The target was a glyoxalase/bleomycin resistance protein/dioxygenase from Nostocales.

Target sequence: MALKAVHHIQATYSLEVEDAMLSFYSRILGLTEIPRPDAVKNDSGAWYQVGNIELHVSREKNANNQLSRRHFCFQVDDLNTFENHLKEYGVEIIPDQRPLPGCVRFFIRDPGGNRIEIAEFVKSLCSN

Starting nanobody, numbered sequentially along the chain: QVQLVESGGGLVQAGGSLRLSCAASGFTSDVNPMAWFRRAPGKEREFVAAIGWTGRSTYYTDSVKGRFTISRDHAKNTVSLQMNSLRPEDTAVYYCARTDGLVLGTEESSYAYWGQGTRVTVSA

Predicted structure:
């Protein structure tokens, strides 16, 4: 028996930055919001589709993300183009200080303080 | 050049309505919260209403709740304030404001960009 995949991930935020979180994921990152089940559809936040998984953006009382190195990674096809897009919206780019073979990357933080890696992978090196 | 331009002010009798509009131009981003503030004669500028990018996060000072409605139209880059059931104490210069970041606030210091204002006079 084995784990099959990541089904969804969650990014949390304190209530005071809710609109900023939603504008960040919907408008700046351009993710598609998806409907939530009736049981949670009236809660704060939103759910998004990202490739084959879901991203849940959810309120957390006294969220404490800003100092943490916990993160998730979004893959993009063109890192430089995505970086320029983020800069147009005033998103601070945190440079990669530990280059890995087969990818180029940088880091950002969302308004809730969640750390996010943005990476482009070189297919020929990754696919073997 | 970034600019906020208010319009729609004027003279109205108590109980009447006005709709203020604020046109934003020159900004590279449409995600920032926007707000209305007002300054009555002899008083300090005070918060009236604010709206976030989603349009779902709206805040109002207590004295205008139920009478004023803030809305925004991203296609036109405008923010509007529908003012109903106007009272003489609503007489003020109304200012449009925009944050520099993504976080909405109710204090003057939260807002980096300001319009010149539009005058609203409510007669008894």
């Amino acid at each position: 028996m084995a784990l099959k995949a990541v089904h969804h991930i969650q990014a949390t935020y304190s209530l005071e930055v809710e609109d900023a979180m939603l504008s960040f994921y919907s408008r700046i990152l351009g993710l598609t919001e998806i409907p939530r089940p009736d049981a949670v559809k009236n809660d704060s936040g939103a759910w998004y589709q990202v490739g084959n998984i879901e991203l849940h953006v959810s309120r957390e009382k006294n969220a404490n993300n800003q100092l943490s190195r916990r993160h998730f990674c979004f893959q993009v096809d063109d890192l430089n183009t995505f970086e320029n897009h983020l800069k147009e919206y005033g998103v601070e780019i945190i440079p990669d200080q530990r280059p890995l073979p087969g990818c180029v990357r940088f880091f950002i933080r969302d308004p809730g303080g969640n750390r996010i890696e943005i990476a482009e992978f070189v297919k020929s090196l990754c696919s073997n | 050049q970034v600019q906020l331009v208010e319009s729609g002010g004027g003279l109205v009798q108590a109980g009447g309505s006005l709709r203020l509009s604020c046109a934003a131009s020159g900004f590279t981003s449409d995600v920032n919260p926007m707000a209305w503030f007002r300054r009555a004669p002899g008083k300090e500028r005070e918060f009236v209403a604010a709206i976030g990018w989603t349009g779902r996060s709206t805040y109002y000072t207590d004295s205008v709740k139920g009478r004023f409605t803030i809305s925004r139209d991203h296609a036109k880059n405008t923010v509007s304030l529908q003012m109903n059931s106007l009272r003489p104490e609503d007489t003020a210069v109304y200012y449009c404001a925009r944050t520099d970041g993504l976080v909405l606030g109710t204090e003057e210091s939260s807002y980096a960009y300001w319009g010149q204002g539009t005058r609203v006079t409510v007669s008894a």

All structures and binding outcomes described here were predicted by computer, and none was measured.

The first variant, S57→E + L102→V, ranked far worse than the starting design, which remained the baseline. In that design, binder S57 in CDR2 lay against target D19, and L102 in CDR3 against target A20 and I28. The variant could not be placed reliably on the target. Glutamate may have been repelled by D19, or valine may have been too short for the hydrophobic patch.

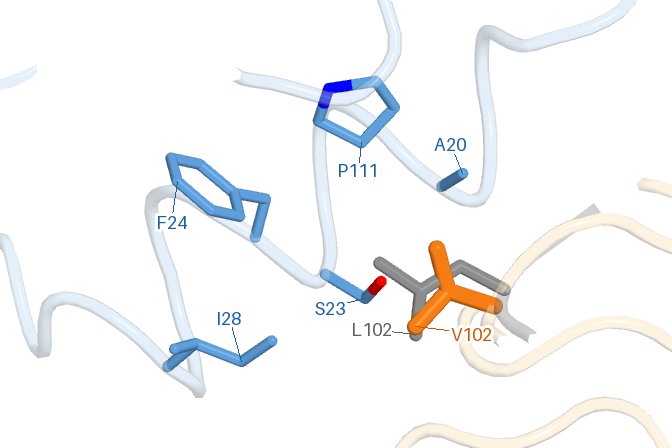
L102→V near target A20, S23, F24, I28 and P111, with the old side chain gray, the new one orange and target residues blue. Throughout, dashed lines are the polar contacts of just the one model drawn; some don't hold up in repeat predictions, and the text doesn't count them.

T54→V + S57→T was predicted to bind more tightly and became the baseline. Valine gave up the side-chain hydrogen bond from binder position 54 to target D19, but kept the backbone bond and added target S23 to its packing. T57 rested on D19 as serine had. Binder G55 and R56 gained backbone hydrogen bonds to D19, suggesting that CDR2 had settled more closely around the aspartate, although neither substitution could be credited alone.

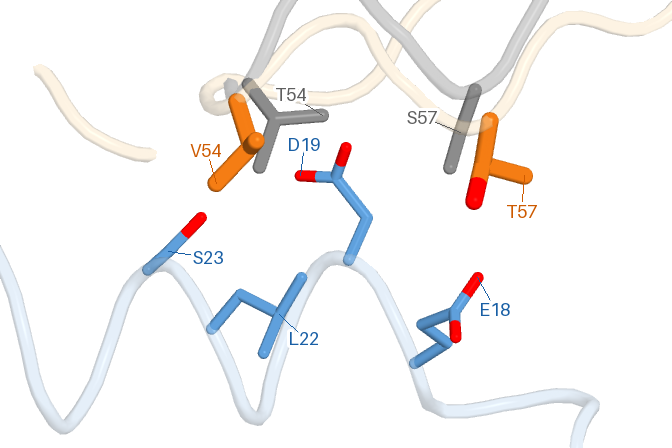
T54→V + S57→T with target E18, D19, L22 and S23.

Predicted binding was greatly reduced by W53→D + V54→K + T57→N + V103→H. In the baseline, binder W53 lay across target S23 and R27, V54 and T57 touched D19, and V103 met V17. No dependable pose emerged for the variant. Exchanging a broad aromatic ring for an acid near D19 was a plausible cause, but any of the substitutions could have contributed.

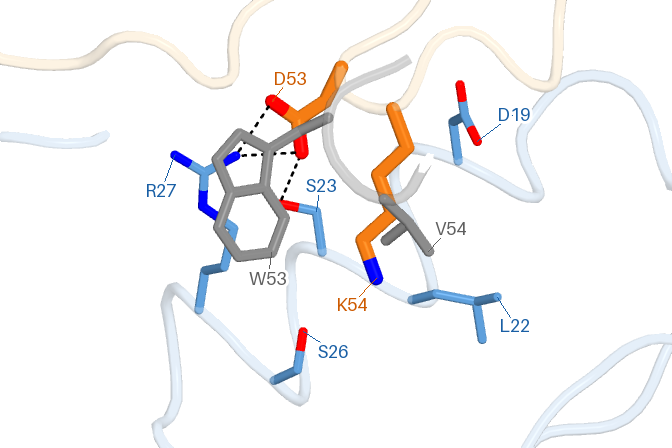
W53→D + V54→K with target D19, L22, S23, S26 and R27.

G52→T + T57→A ranked worse. Binder G52 had only grazed target D19, whereas T52 hydrogen-bonded to it, and A57 added a backbone bond. However, binder W53, V54 and G55 all lost their backbone bonds to the same aspartate. The new contacts apparently came at the expense of a loop shape that suited D19 better.

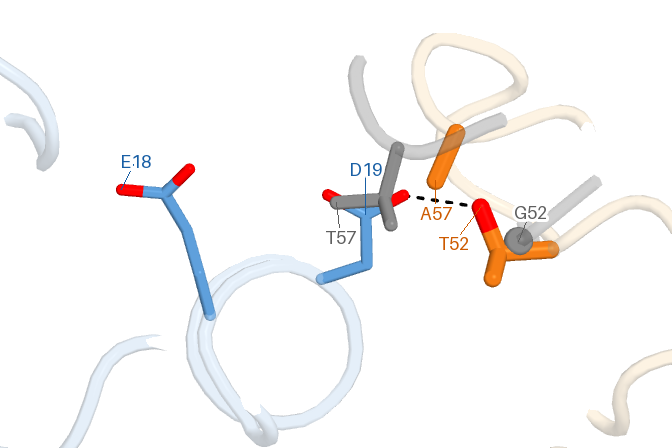
G52→T + T57→A beside target E18 and D19.

With S29→T, predicted binding was essentially unchanged, and the baseline was kept. Serine at this CDR1 position touched target Y89, and threonine, larger by a methyl group, reached E88 as well. Meanwhile, binder T28 lost its hydrogen bond to the E88 backbone, so the gain and loss may have cancelled.

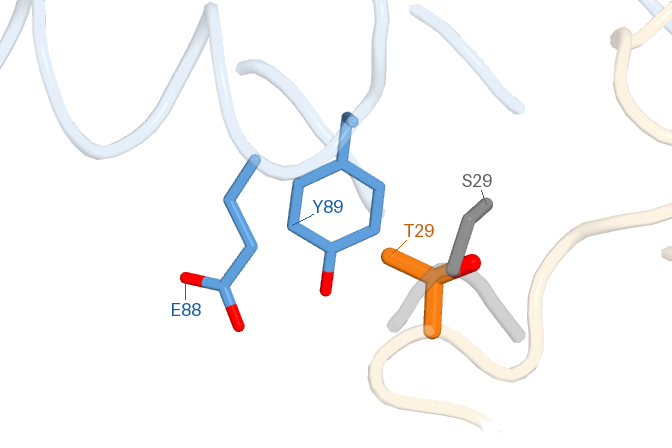
S29→T beside target E88 and Y89.

S29→T + V54→T also ranked about level with the baseline and was not adopted. Binder T29 made the same trade as before. T54 recovered its side-chain hydrogen bond to target D19, and binder V31 and W53 packed more widely on the helix, but G55 and R56 lost their backbone bonds to D19. Threonine and valine, similar in shape, seemed to support comparable ways of holding the aspartate. This also hinted that T57 had mattered in the earlier improvement.

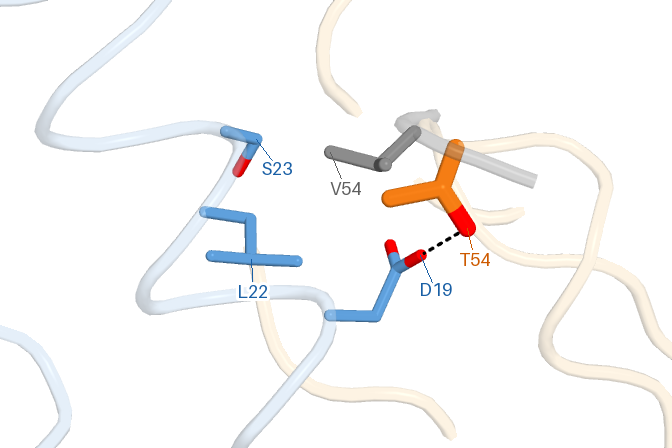
V54→T with target D19, L22 and S23.

The G55→R variant was predicted to bind more weakly. Arginine kept the backbone bond to target D19, packed against L22 and formed a salt bridge with E33. Its binder neighbor R56 lost those same contacts with L22 and E33, and W53 came away from target S23. The new side chain thus appeared to take over existing interactions while disturbing the packing nearby.

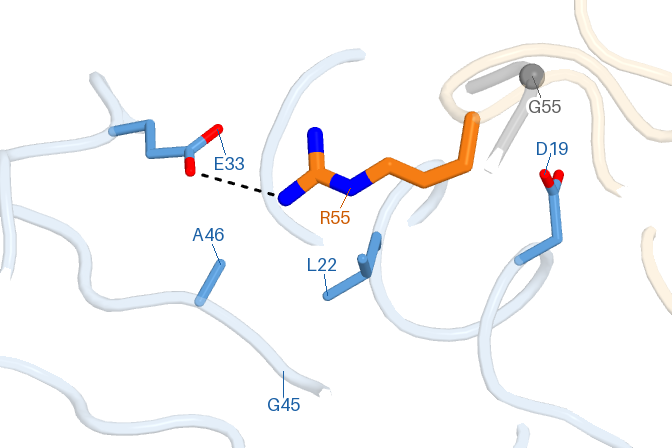
G55→R with target D19, L22, E33, G45 and A46.

D30→Y + V54→L ranked far worse. Binder D30 had formed a salt bridge with target R27 and a hydrogen bond with Y89, while V54 fitted against D19, L22 and S23. The variant had no trustworthy pose. Tyrosine removed the charge needed for the salt bridge, and leucine may have been too bulky for its site.

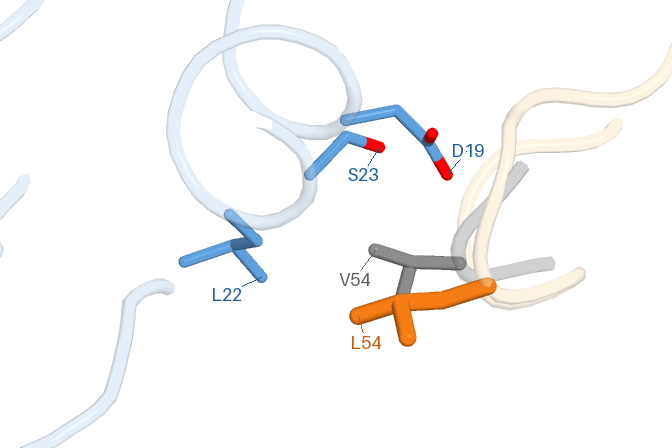
V54→L laid onto the baseline pose, with target D19, L22 and S23.

Predicted binding improved with S29→T + V54→T + V103→I + L104→I, and all four substitutions passed into the baseline. The first two had been neutral together, which pointed to the CDR3 pair. Binder I103 packed against target V17 as valine had, and I104 brushed D19, where leucine had made no lasting contact. Isoleucine branches at the β-carbon, next to the backbone, and at position 104 this may have favored a suitable loop conformation.

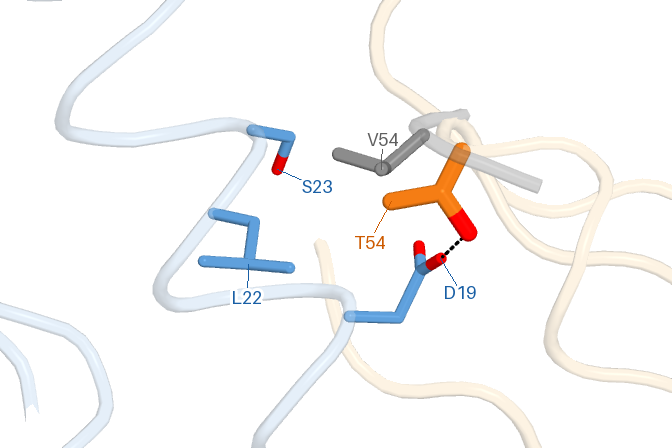
V54→T beside target D19, L22 and S23.

L102→V + I104→D sharply reduced predicted binding. Binder L102 had covered target A20, F24 and I28, and I104 had sat at the edge of D19, but the variant's placement was uncertain. Like the first variant, it both shortened residue 102 and put an acid near D19, so lost hydrophobic packing could not be distinguished from charge repulsion.

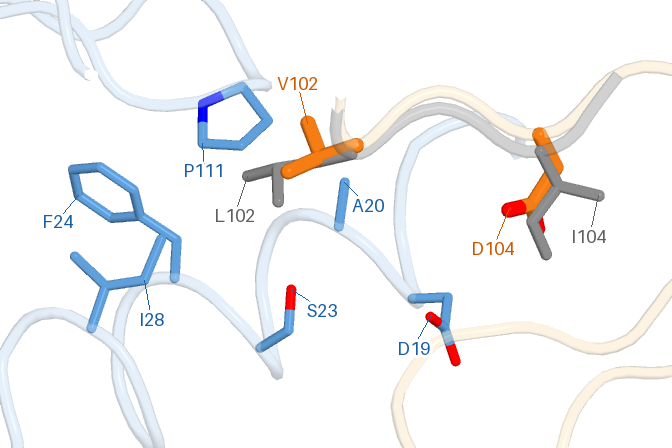
L102→V + I104→D laid onto the baseline pose, with target D19, A20, S23, F24, I28 and P111.

I103→V + I104→V left predicted binding about the same, and the isoleucines stayed. Binder V103 only skimmed target E16, V17 and A20, whereas V104 packed against D19 more fully than isoleucine had. This sequence differed from the earlier S29→T + V54→T variant only in having valine instead of leucine at 104, which supported a preference for β-branching there.

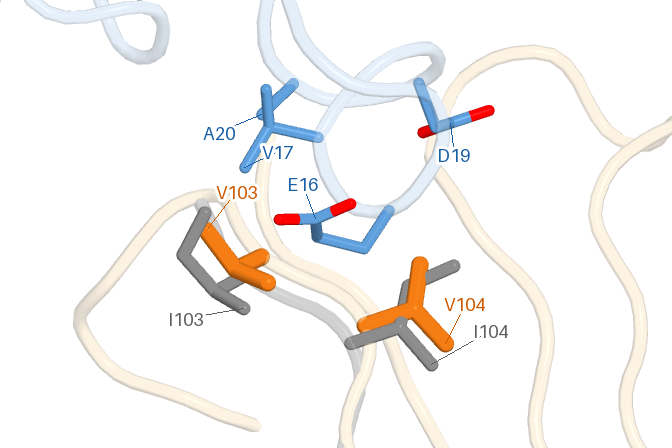
I103→V + I104→V with target E16, V17, D19 and A20.

G105→R ranked better and was carried forward. Neither glycine nor arginine at this CDR3 position touched the target consistently, and the only change elsewhere was that binder T28 stopped packing against target E88. The contacts did not explain the gain, although replacing a flexible glycine may have steadied the loop.

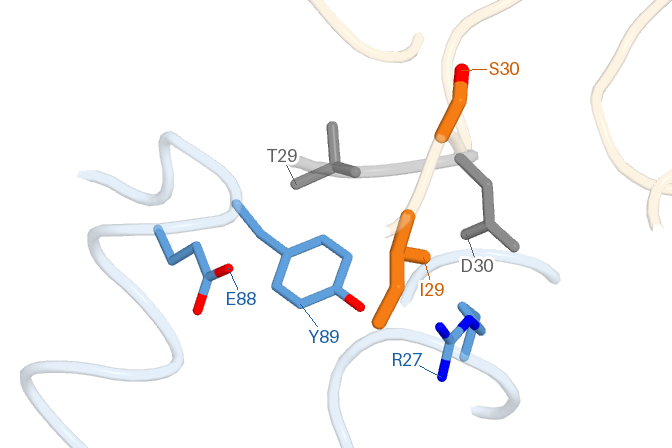
T29→I + D30→S laid onto the baseline pose, with target R27, E88 and Y89.



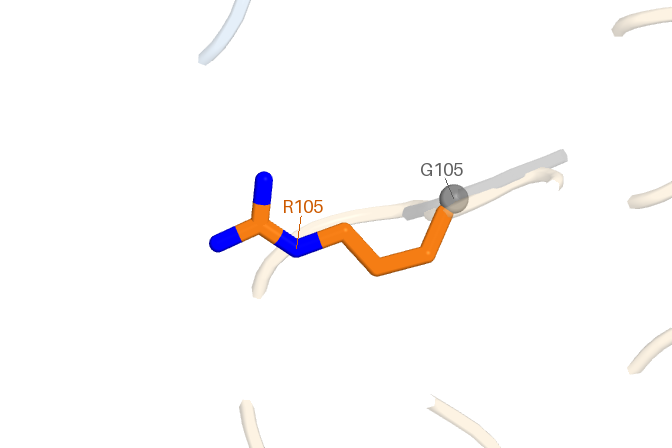
G105→R, with no target residue close enough to be drawn.

Just before that substitution, T29→I + D30→S had been tried on the baseline that still carried G105, and had ranked far worse. Binder T29 had rested on target E88 and Y89, and D30 had paired with R27. The variant gave no convincing pose. Loss of the salt bridge was a likely cause, though isoleucine at 29 could not be cleared of blame.

Against the baseline carrying R105, R56→E was predicted to bind much more weakly. Binder R56 made only glancing contact with target L22, yet the variant could not be positioned with confidence. Lost packing hardly accounted for so large an effect. More plausibly, the charge reversal was unfavorable in a loop facing the acidic target residues E18 and D19.

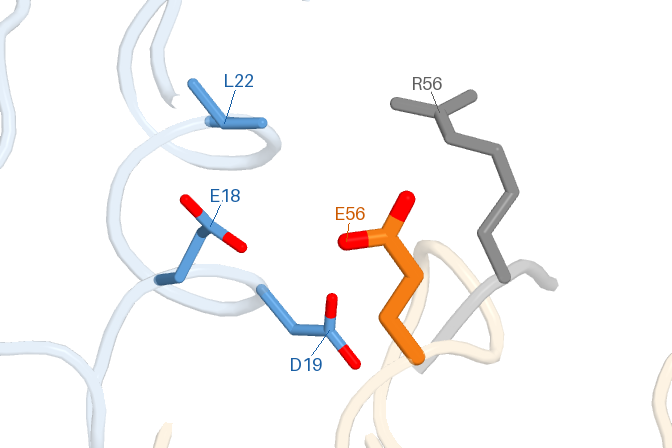
R56→E with target E18, D19 and L22.

N32→D made no appreciable difference to predicted binding, and the baseline stood. Neither side chain at this CDR1 position made a persistent contact with the target. An added negative charge therefore seemed tolerable where it did not face the target directly.

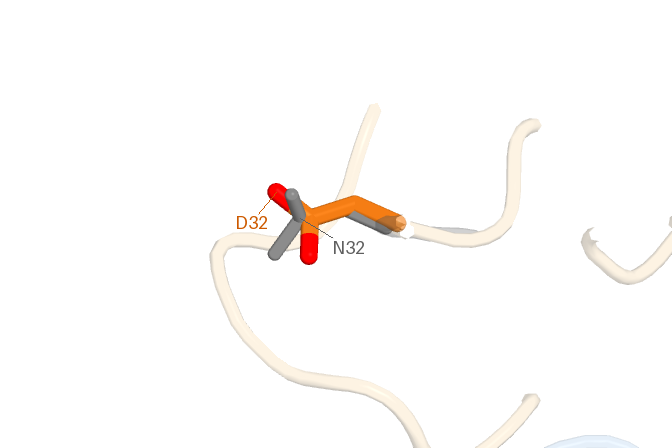
N32→D, with no target residue near enough to be shown.

D30→Q ranked far worse. Binder D30 had formed the salt bridge with target R27, and glutamine kept no stable contact in its place. Glutamine can hydrogen-bond, but it is longer and uncharged. This single substitution isolated the importance of D30, and suggested that its loss could also account for the earlier tyrosine and serine results.

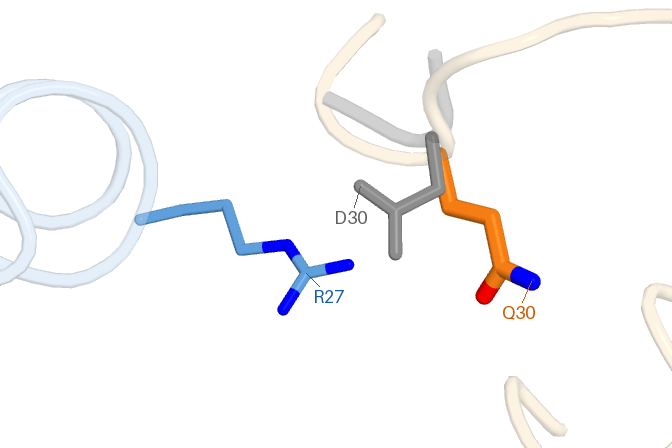
D30→Q beside target R27.

N32→D + G55→Q + S109→E improved predicted binding and became the baseline. Binder Q55 touched target D19 only lightly, as glycine had, while positions 32 and 109, the latter in CDR3, remained without regular target contacts. The contacts offered no explanation. Since N32→D alone had been neutral, the gain probably involved Q55, E109 or the combination.

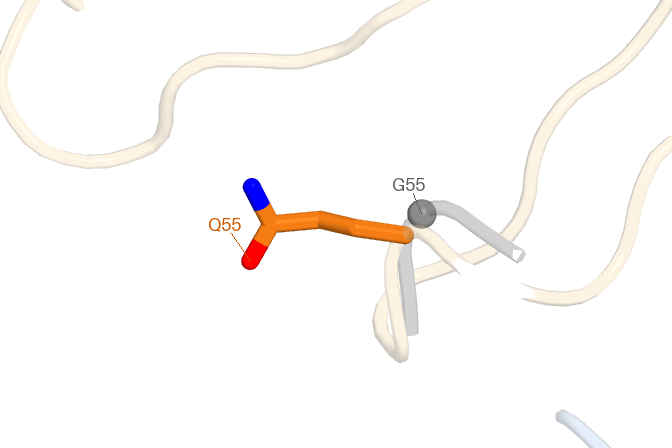
G55→Q, with no target residue close enough to be drawn.

With I104→P, predicted binding was greatly reduced. Proline packed against target D19, as isoleucine did in this baseline, and binder D30 gained packing against R27, but binder L102 lost contact with target F24. Proline restricts the backbone and lacks an amide hydrogen, so it may have reshaped CDR3 and drawn L102 partly off its hydrophobic patch.

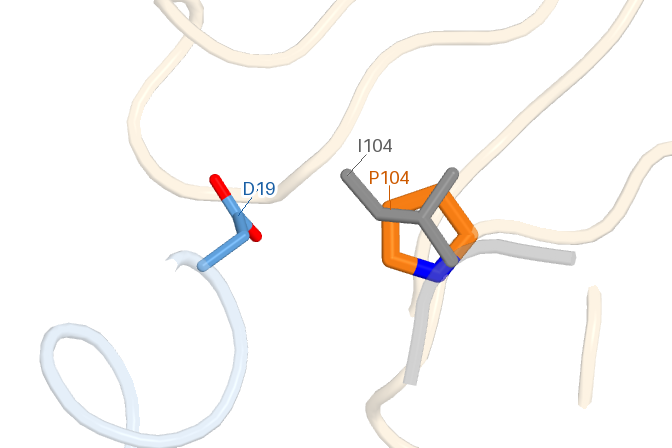
I104→P beside target D19.

The best design carried S29→T + N32→D + G55→Q + S57→T + V103→I + L104→I + G105→R + S109→E. It ranked far better than the starting nanobody, and its interface was predicted with confidence.

Final sequence: QVQLVESGGGLVQAGGSLRLSCAASGFTTDVDPMAWFRRAPGKEREFVAAIGWTQRTTYYTDSVKGRFTISRDHAKNTVSLQMNSLRPEDTAVYYCARTDGLIIRTEEESYAYWGQGTRVTVSA

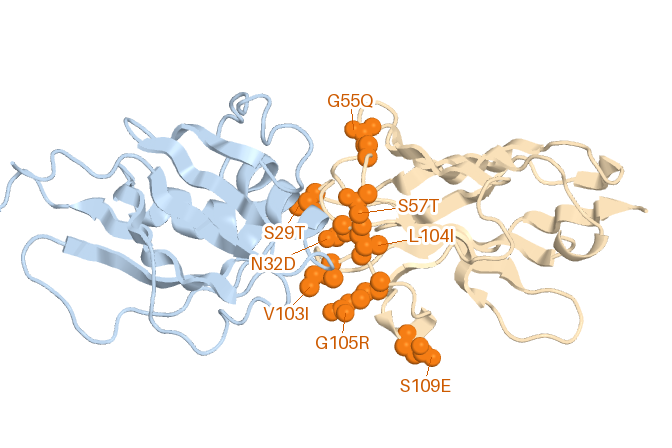
The whole final complex, with the target pale blue, the binder pale orange and side chains that differ from the start as orange spheres.

The predictions favored a binder that engaged this target with all three loops. In CDR1, they favored aspartate at 30 to pair with target R27, flanked by serine or threonine at 29 and by V31 against target Y89. In CDR2, the preferred arrangement laid W53 across target S23, S26 and R27, and surrounded target D19 with backbone hydrogen bonds and small β-branched side chains: threonine or valine at 54 and threonine at 57. In CDR3, it placed L102 on target A20, F24 and I28, followed by isoleucine or valine at 103 and 104. Binder R105 and the combination of D32, Q55 and E109 were also favored, for reasons the contacts did not reveal.

The predictions most clearly disfavored replacing binder D30, reversing the charge of R56, and introducing arginine at 55 or proline at 104. Other acids near target D19, a shorter side chain at binder position 102 and larger ones at 52 or 54 also appeared best avoided, although these were tested only alongside other substitutions.